# Shaping a minibinder against a bacterial glyoxalase-family protein

Our target was a bacterial protein of the glyoxalase/bleomycin resistance protein/dioxygenase superfamily: MRPPTIVQATPRSGSSSGAQVSYHGLHRGSARSRVTGGAGWDDGGMNEEVIPILRVADAATAVEWYERLGFAAQWEHRFEPGLPAFVEVARGALKLFLSEHEGDARPDTLVYLRVRDLDAVAEAFGAQIEHADWGREIELRDPDGNRLRVGAPPA

We started from this 78-residue, three-helix binder: ETRKEMYDRYHRFFRWAMIILQQLIRDGVPVTVEQVRAAFRAEARKEGITDEQFEDGVFPALKEQIEKANAARAAAAQ

Backbone model:
């Protein structure tokens, strides 16, 4: 599926904008867009990110579990009642999608999370931290068997 | 096309639409609910999503994010 064309709001009286801003990635098959970031006009920088999609059987149950890890649901979507859900959870800059959709992800996915508060996370789950030369980590399993390795650098 | 395949395609449309909207919001592009509705409705039609399905099954989540972003922007301007 290709991105659509988004008609941008036209700024009033010229100069505040984005008037020349085009989200070319919003056109089907279009070239990369030049998008002005928050501080100015065409700064040439978009924030790129990777957002893992994890397969879950029940989004509400999964969201509750991920809240214990410090995530919070940002939005949830079902096309109709009874159809599969799709949810974004976020913990600061860390984002995950939790999907009940069979085609989005396979069960038993492994994700590594690097966090600042590993000790607090380990305590919240009753997990013992494994110490190695390269760092400290725990491994958690969500209700669906997805594996979260949560780590921090050496103390 | 099976019903499952159709709704899988519709789900991919929603995911794409929300990602694009979140990028616009993060980049500070001013958008209105009606501009976003019109743009994404046109694209949804190309995927075979009816206007009713769009208004009931796609756009409410997008609208909520637009309104949340606009409220945050207004609060920051005070």
């Amino acid at each position: 599926m290709r991105p659509p064309t988004i008609v941008q709001a036209t700024p009033r009286s010229g100069s505040s904008s984005g008037a020349q801003v085009s989200y070319h990635g919003l056109h089907r098959g279009s070239a990369r867009s030049r998008v002005t970031g928050g501080a100015g006009w065409d700064d040439g920088g978009m924030n790129e990110e990777v957002i893992p999609i994890l397969r879950v059987a029940d989004a509400a149950t999964a969201v509750e579990w991920y809240e214990r890890l410090g995530f919070a649901a940002q939005w949830e979507h079902r096309f109709e009642p009874g159809l599969p859900a799709f949810v974004e959870v976020a913990r600061g800059a860390l984002k995950l999608f939790l999907s009940e959709h069979e085609g989005d992800a396979r069960p038993d996915t492994l994700v590594y999370l690097r966090v600042r508060d590993l000790d607090a996370v380990a305590e919240a789950f009753g997990a013992q931290i494994e110490h190695a030369d390269w760092g400290r980590e725990i491994e958690l399993r969500d209700p669906d068997g997805n594996r979260l390795r949560v780590g921090a650098p050496p103390a | 096309e099976t019903r499952k395949e159709m709704y899988d395609r519709y789900h991919r449309f929603f995911r794409w639409a929300m990602i694009i909207l979140q990028q616009l919001i993060r980049d500070g592009v001013p958008v209105t609910v009606e501009q976003v509705r019109a743009a994404f409705r046109a694209e949804a039609r190309k995927e075979g999503i009816t206007d009713e399905q769009f208004e009931d099954g796609v756009f409410p989540a997008l609208k909520e994010q637009i309104e949340k972003a606009n409220a945050a922007r207004a609060a920051a301007a005070q």

Let's look first at the site. The target offered an aromatic patch, with W75, H77, F86 and F97 on strands and F79 on a loop, along with the acidic E49, E80 and D104. The binder laid its first helix across this patch, its third beside W75, H77 and F79, and its second against the target's N-terminus.

Every structure and binding effect here was computed, and none was measured. Each variant was compared with its parent, the best design up to that point.

## E to Q at position 43

Binder E43, on the second helix, rested against target P4. All told, the glutamine variant was predicted to bind more weakly. It could not be placed on the target with confidence, so no contacts explained the loss. We kept the parent.

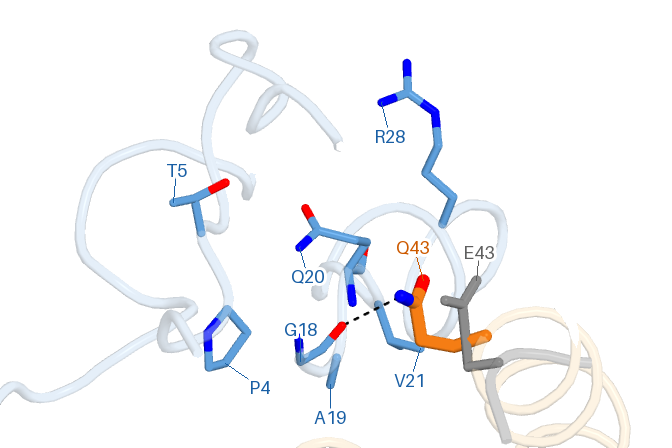
E to Q at position 43, with the old side chain gray, the new one orange, and target residues including P4 and R28 blue. Throughout, dashed lines are the polar contacts of just the one model drawn; the text follows the consensus of the predictions, so the two can differ.

## D to V at position 27, E to R at position 43

Binder D27, on the first helix, grazed target residues 35 to 38, while E43 lay on target P4. The predicted effect on binding was essentially nil, and the parent stayed. In a different pose, V27 met target G45 and R43 found no lasting partner.

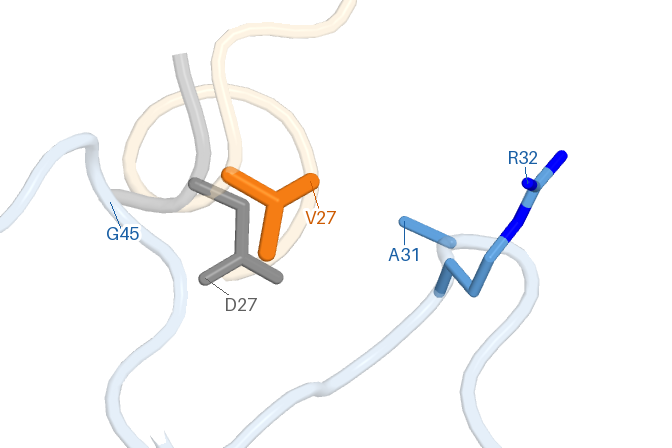
D to V at position 27 near target A31, R32 and G45, with the parent laid onto the new pose.

## I to T at position 19, Q to L at position 22

On the first helix, I19 packed against target F97 and Q22 only brushed target W75. Our model estimated that the pair boosted binding, and this became the parent. The pose shifted, L22 settled onto W75, and T19 hardly reached F97. Leucine plausibly suited the indole ring better than a polar amide did, though this variant alone could not apportion credit.

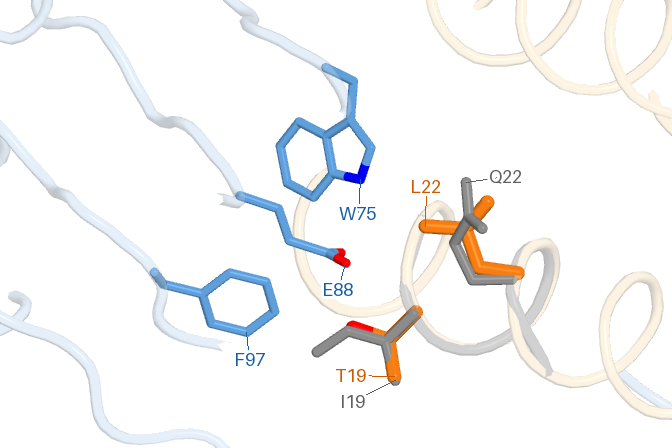
Q to L at position 22 and I to T at position 19, with target W75, E88 and F97.

## E to L at position 43

In this parent, E43 touched target A31 and formed a salt bridge with target R34. Overall, the leucine variant was expected to bind no differently, and it was set aside. L43 found target Y23, while a shift in pose gained some contacts and lost others, perhaps an even trade.

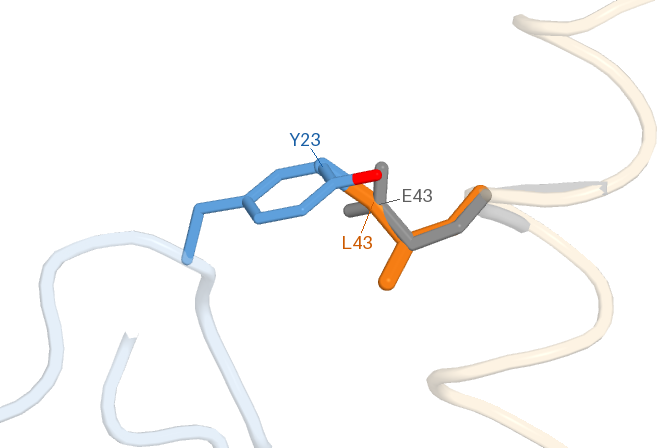
E to L at position 43 beside target Y23, with the parent laid onto the new pose.

## Y to L at position 7, W to I at position 16, D to S at position 27

All three sat on the first helix. Y7 lay against target F79 and L83 and hydrogen-bonded to E80, W16 touched target V7 and A31, and D27 paired with target R32. The computed verdict was strongly unfavorable, so the parent stood. No reliable pose emerged. Losing two aromatic rings and a charge may have removed too much, but we cannot blame any one replacement.

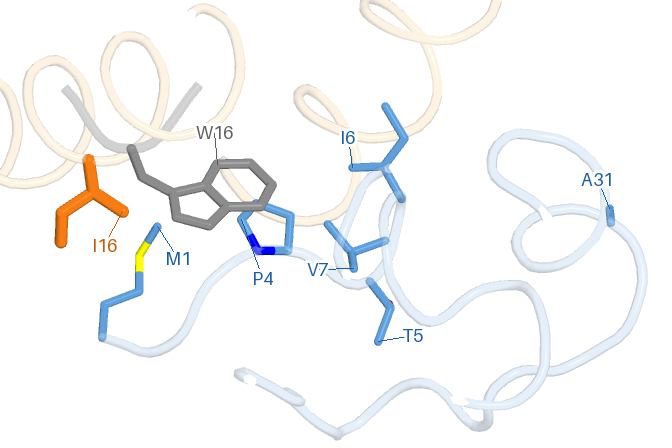
W to I at position 16, with target residues including P4, V7 and A31.

## A to T at position 61

Over on the third helix, A61 scarcely reached target H77. By our model's estimate, threonine improved binding, and it was carried forward. T61 packed against target W75 and H77, probably because its branched side chain spanned a gap that alanine left open. Elsewhere, binder F14 picked up target F86.

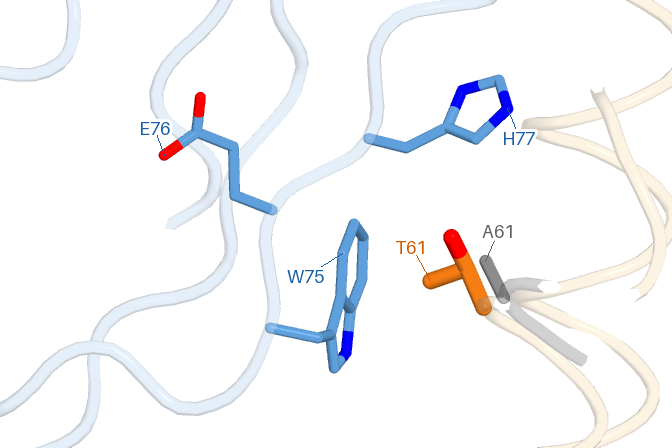
A to T at position 61, with target W75, E76 and H77.

## Y to M at position 10

Back on the first helix, Y10 leaned on target F79. All told, the methionine variant was predicted to bind far more strongly, and it became the parent. M10 kept the same partner, but the pose shifted, bringing binder H11 onto F79 and binder T19 and L22 onto target F97. A slimmer, flexible side chain may have let the whole helix seat better.

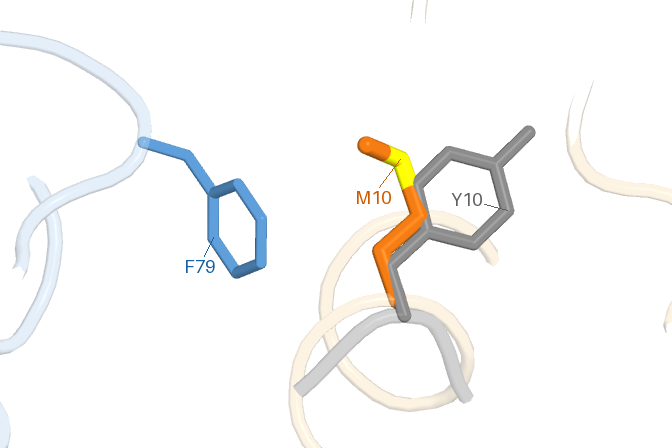
Y to M at position 10, beside target F79.

## T to I at position 19

Binder T19 now rested on target F97. Restoring isoleucine had no appreciable predicted effect, so threonine stayed. I19 touched the same ring, which apparently accepted either branched side chain. That suggests L22 drove the earlier paired gain, although the background had since changed.

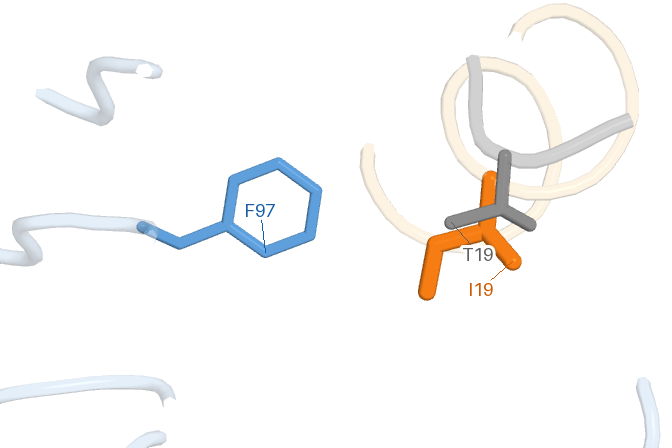
T to I at position 19, beside target F97.

## F to H at position 14

F14, midway along the first helix, nestled among target W75, H77 and F86. Our model estimated that histidine greatly diminished binding, and we kept phenylalanine. H14 held W75 and H77 but lost F86, and binder H11 and T19 lost packing as the pose shifted. A smaller, more polar ring probably filled this aromatic hollow poorly.

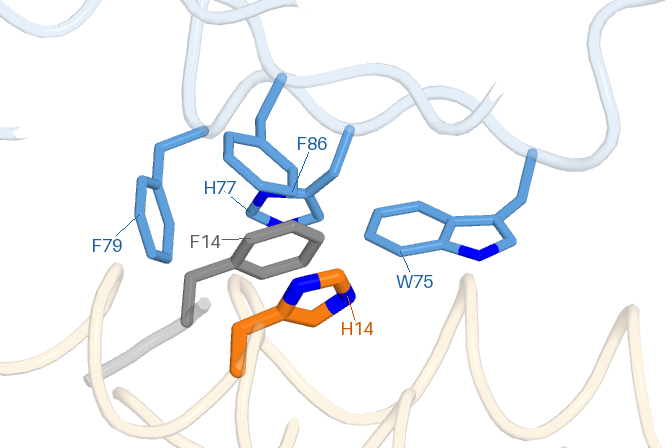
F to H at position 14, with target W75, H77, F79 and F86.

## E to L at position 43, G to L at position 57, T to L at position 61

Binder E43 paired with target R34. On the third helix, G57 made a backbone hydrogen bond to target H77, and T61 touched target W75 and H77. On balance, the triple-leucine variant was modelled as binding more weakly, and it was dropped.

L57 kept the hydrogen bond and added target F79, and L61 kept both partners. However, the salt bridge vanished, and the first helix lost contact with target A31 and R32. Extra bulk may have nudged the binder aside, though the individual effects remained unresolved.

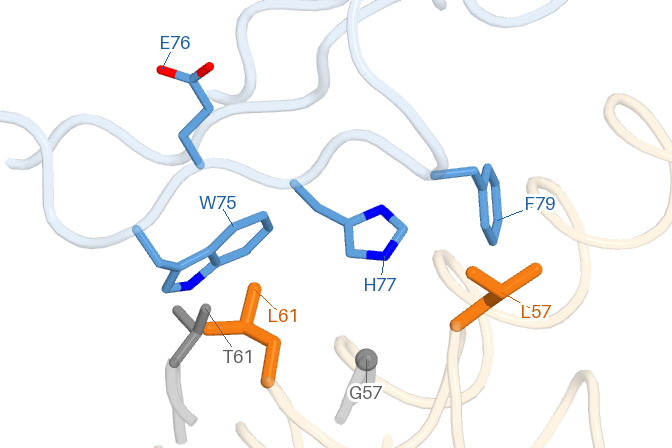
T to L at position 61 and G to L at position 57, with target W75, E76, H77 and F79.

## F to E at position 14

We return to binder F14, among target W75, H77 and F86. The prediction for glutamate was highly unfavorable, leaving the parent in place. There was no trustworthy pose to inspect, but burying a charge among those rings would likely be costly.

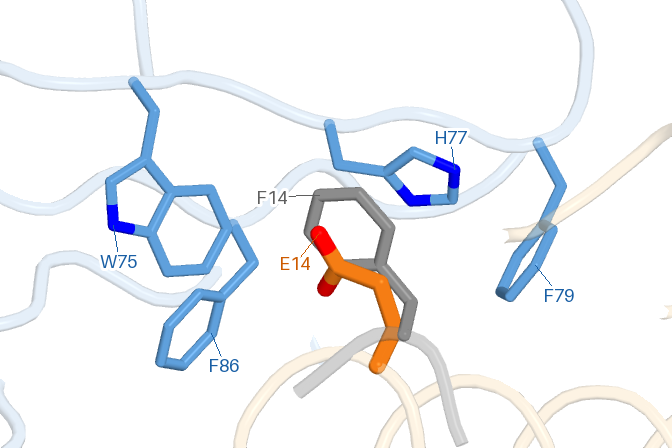
F to E at position 14, with target W75, H77, F79 and F86.

## F to Y at position 14, R to N at position 26, E to G at position 47

Binder F14 had those same partners. Further along its helix, R26 formed a salt bridge with target E49 and hydrogen-bonded to the target backbone at N47 and E48. E47, on the second helix, had no stable contact. Our model estimated that the combination reduced binding, and it was not kept.

Y14 lost target W75, N26 only skimmed the target loop, and G47 remained unengaged. The added hydroxyl or the missing salt bridge could each have mattered, as could glycine loosening a helix.

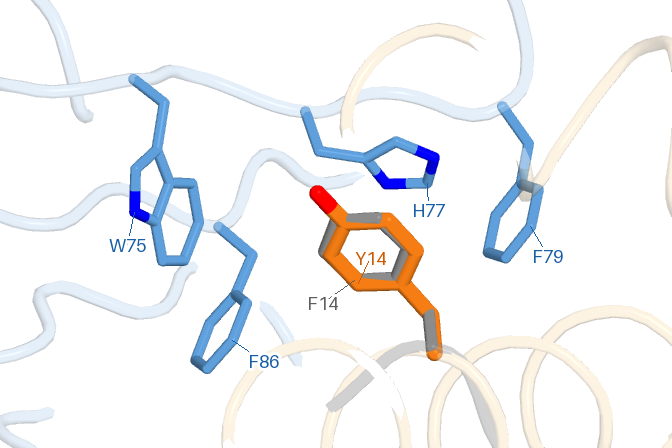
F to Y at position 14 among target W75, H77, F79 and F86, with the parent laid onto the new pose.

## M to W at position 18, G to M at position 57

M18, on the first helix, lay against target W75, and the backbone of binder G57 bonded to target H77. Taken together, the replacements gave a variant predicted to bind far more weakly, so the parent remained. Its pose was uncertain. Both side chains grew, making crowding a plausible but untested explanation.

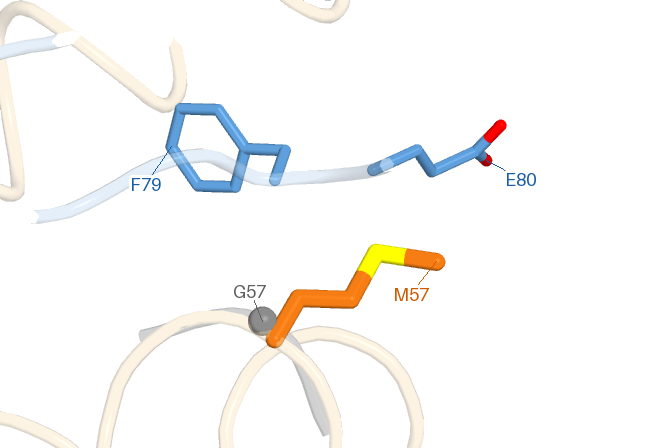
G to M at position 57 near target F79 and E80, with the variant laid onto the parent's pose.

## F to P at position 14

Once again, binder F14 began against target W75, H77 and F86. The computed effect of proline was sharply unfavorable, and phenylalanine stayed. In a shifted pose, P14 touched target H77 and F79 but missed W75 and F86. Proline lacks both an aromatic ring and a backbone amide hydrogen, so it probably disturbed packing and helix alike.

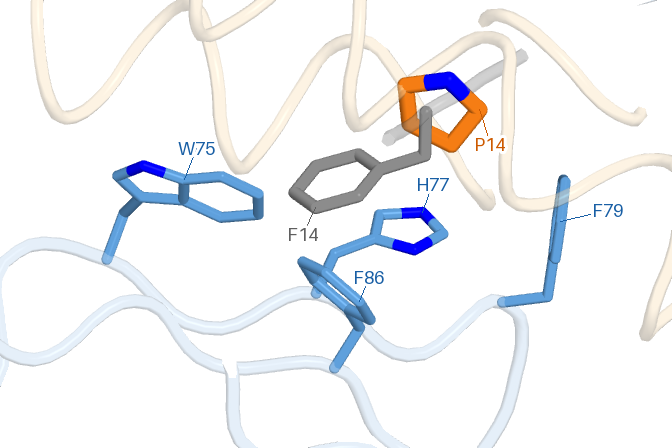
F to P at position 14, with target W75, H77, F79 and F86.

## H to E at position 11, I to N at position 20, V to L at position 31

On the first helix, H11 packed against target F79 and F86 and hydrogen-bonded to target H101 and D104, while I20 touched target R32. V31, in a binder loop, grazed target V35. Our model estimated a large loss of binding, and the variant was discarded.

E11 kept F79 and H101 but lost F86 and D104. N20 moved to target W41, and L31 had no steady partner. Repulsion between E11 and the acidic D104 is a reasonable suspect, though it was never isolated.

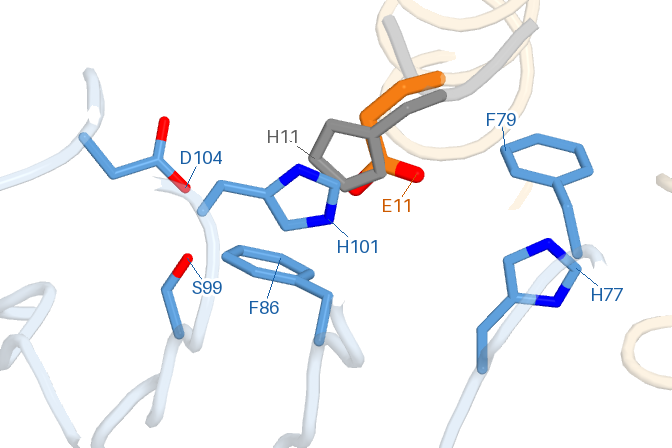
H to E at position 11, with target residues including F79, F86, H101 and D104.

## I to Y at position 20, Q to A at position 23, V to I at position 58

On the first helix, I20 touched target R32 and Q23 touched target M46. On the third, V58 brushed target H77 and F79. All told, this variant was predicted to bind more strongly, and it became the parent.

Y20 packed against target W41, D43 and M46 and hydrogen-bonded to D43, while A23 and I58 made only glancing contacts. Binder L24 also moved onto W41 and M46. Tyrosine's ring and hydroxyl seemed well matched to this partly greasy, partly acidic surface, but the credit belongs to the three together.

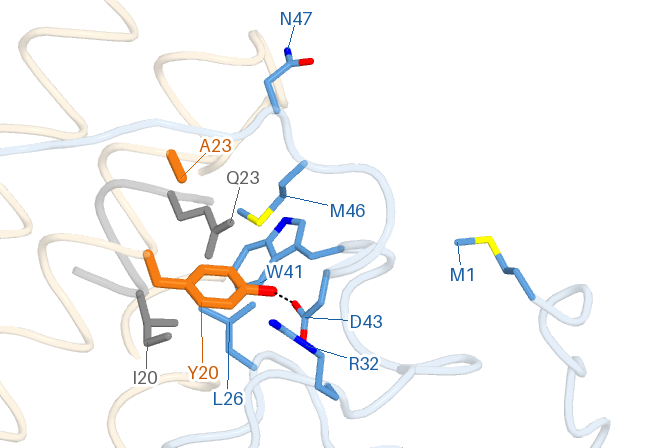
I to Y at position 20 and Q to A at position 23, with target residues including R32, W41, D43 and M46.

## Q to E at position 35

Q35, on the second helix, lay against target W41 and hydrogen-bonded to the backbone of target A39. The predicted effect of glutamate was neutral, and we kept the parent. E35 held W41 without the hydrogen bond, suggesting that bond contributed little.

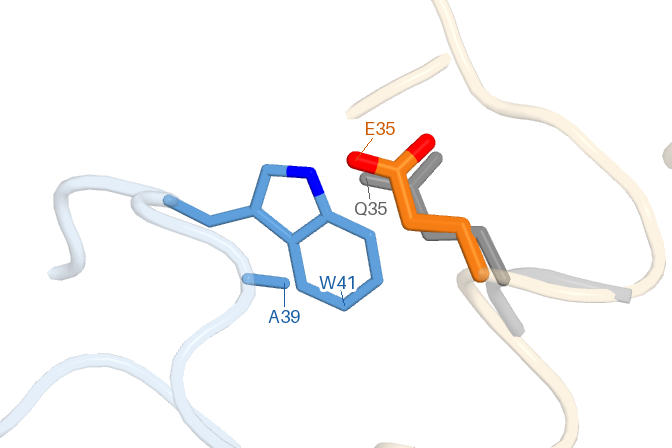
Q to E at position 35, with target A39 and W41.

## The replacements taken together

The best design overall carried M10, T19, Y20, L22, A23, I58 and T61. It had a confidently modelled interface and was predicted to bind far better than the start.

Here is its sequence: ETRKEMYDRMHRFFRWAMTYLLALIRDGVPVTVEQVRAAFRAEARKEGITDEQFEDGIFPTLKEQIEKANAARAAAAQ

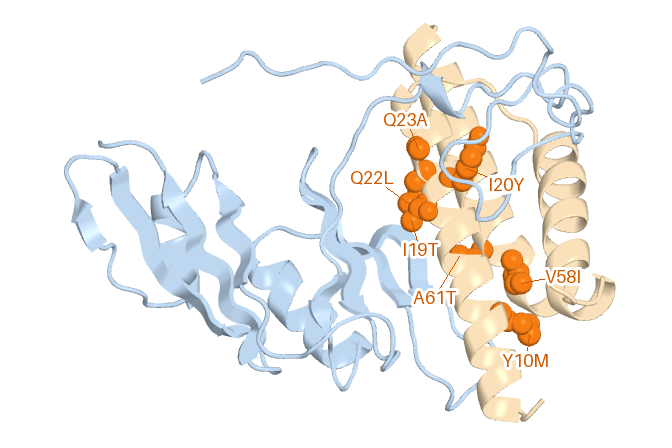
The whole final complex, with the target pale blue, the binder pale orange, and side chains that differ from the start as orange spheres.

So what does this target want from a binder? Above all, the predictions favored a first helix fitted closely to the aromatic patch. That meant phenylalanine at position 14 among target W75, H77 and F86, flexible methionine at 10 against target F79, and probably leucine at 22 across target W75 and F97. On the third helix, they favored threonine over alanine at 61.

With less certainty, because these positions changed in groups, they favored tyrosine at 20 against target W41 and D43, and methionine at 18 on target W75. The same held for keeping partners for the target's acids: binder Y7 for E80, H11 for D104 and R26 for E49.

The predictions tolerated threonine or isoleucine at binder position 19 and glutamine or glutamate at 35, while 43 gave mixed results. They weighed most clearly against histidine, glutamate or proline at 14, and more tentatively against an acid at 11 or added bulk at 18 and 57.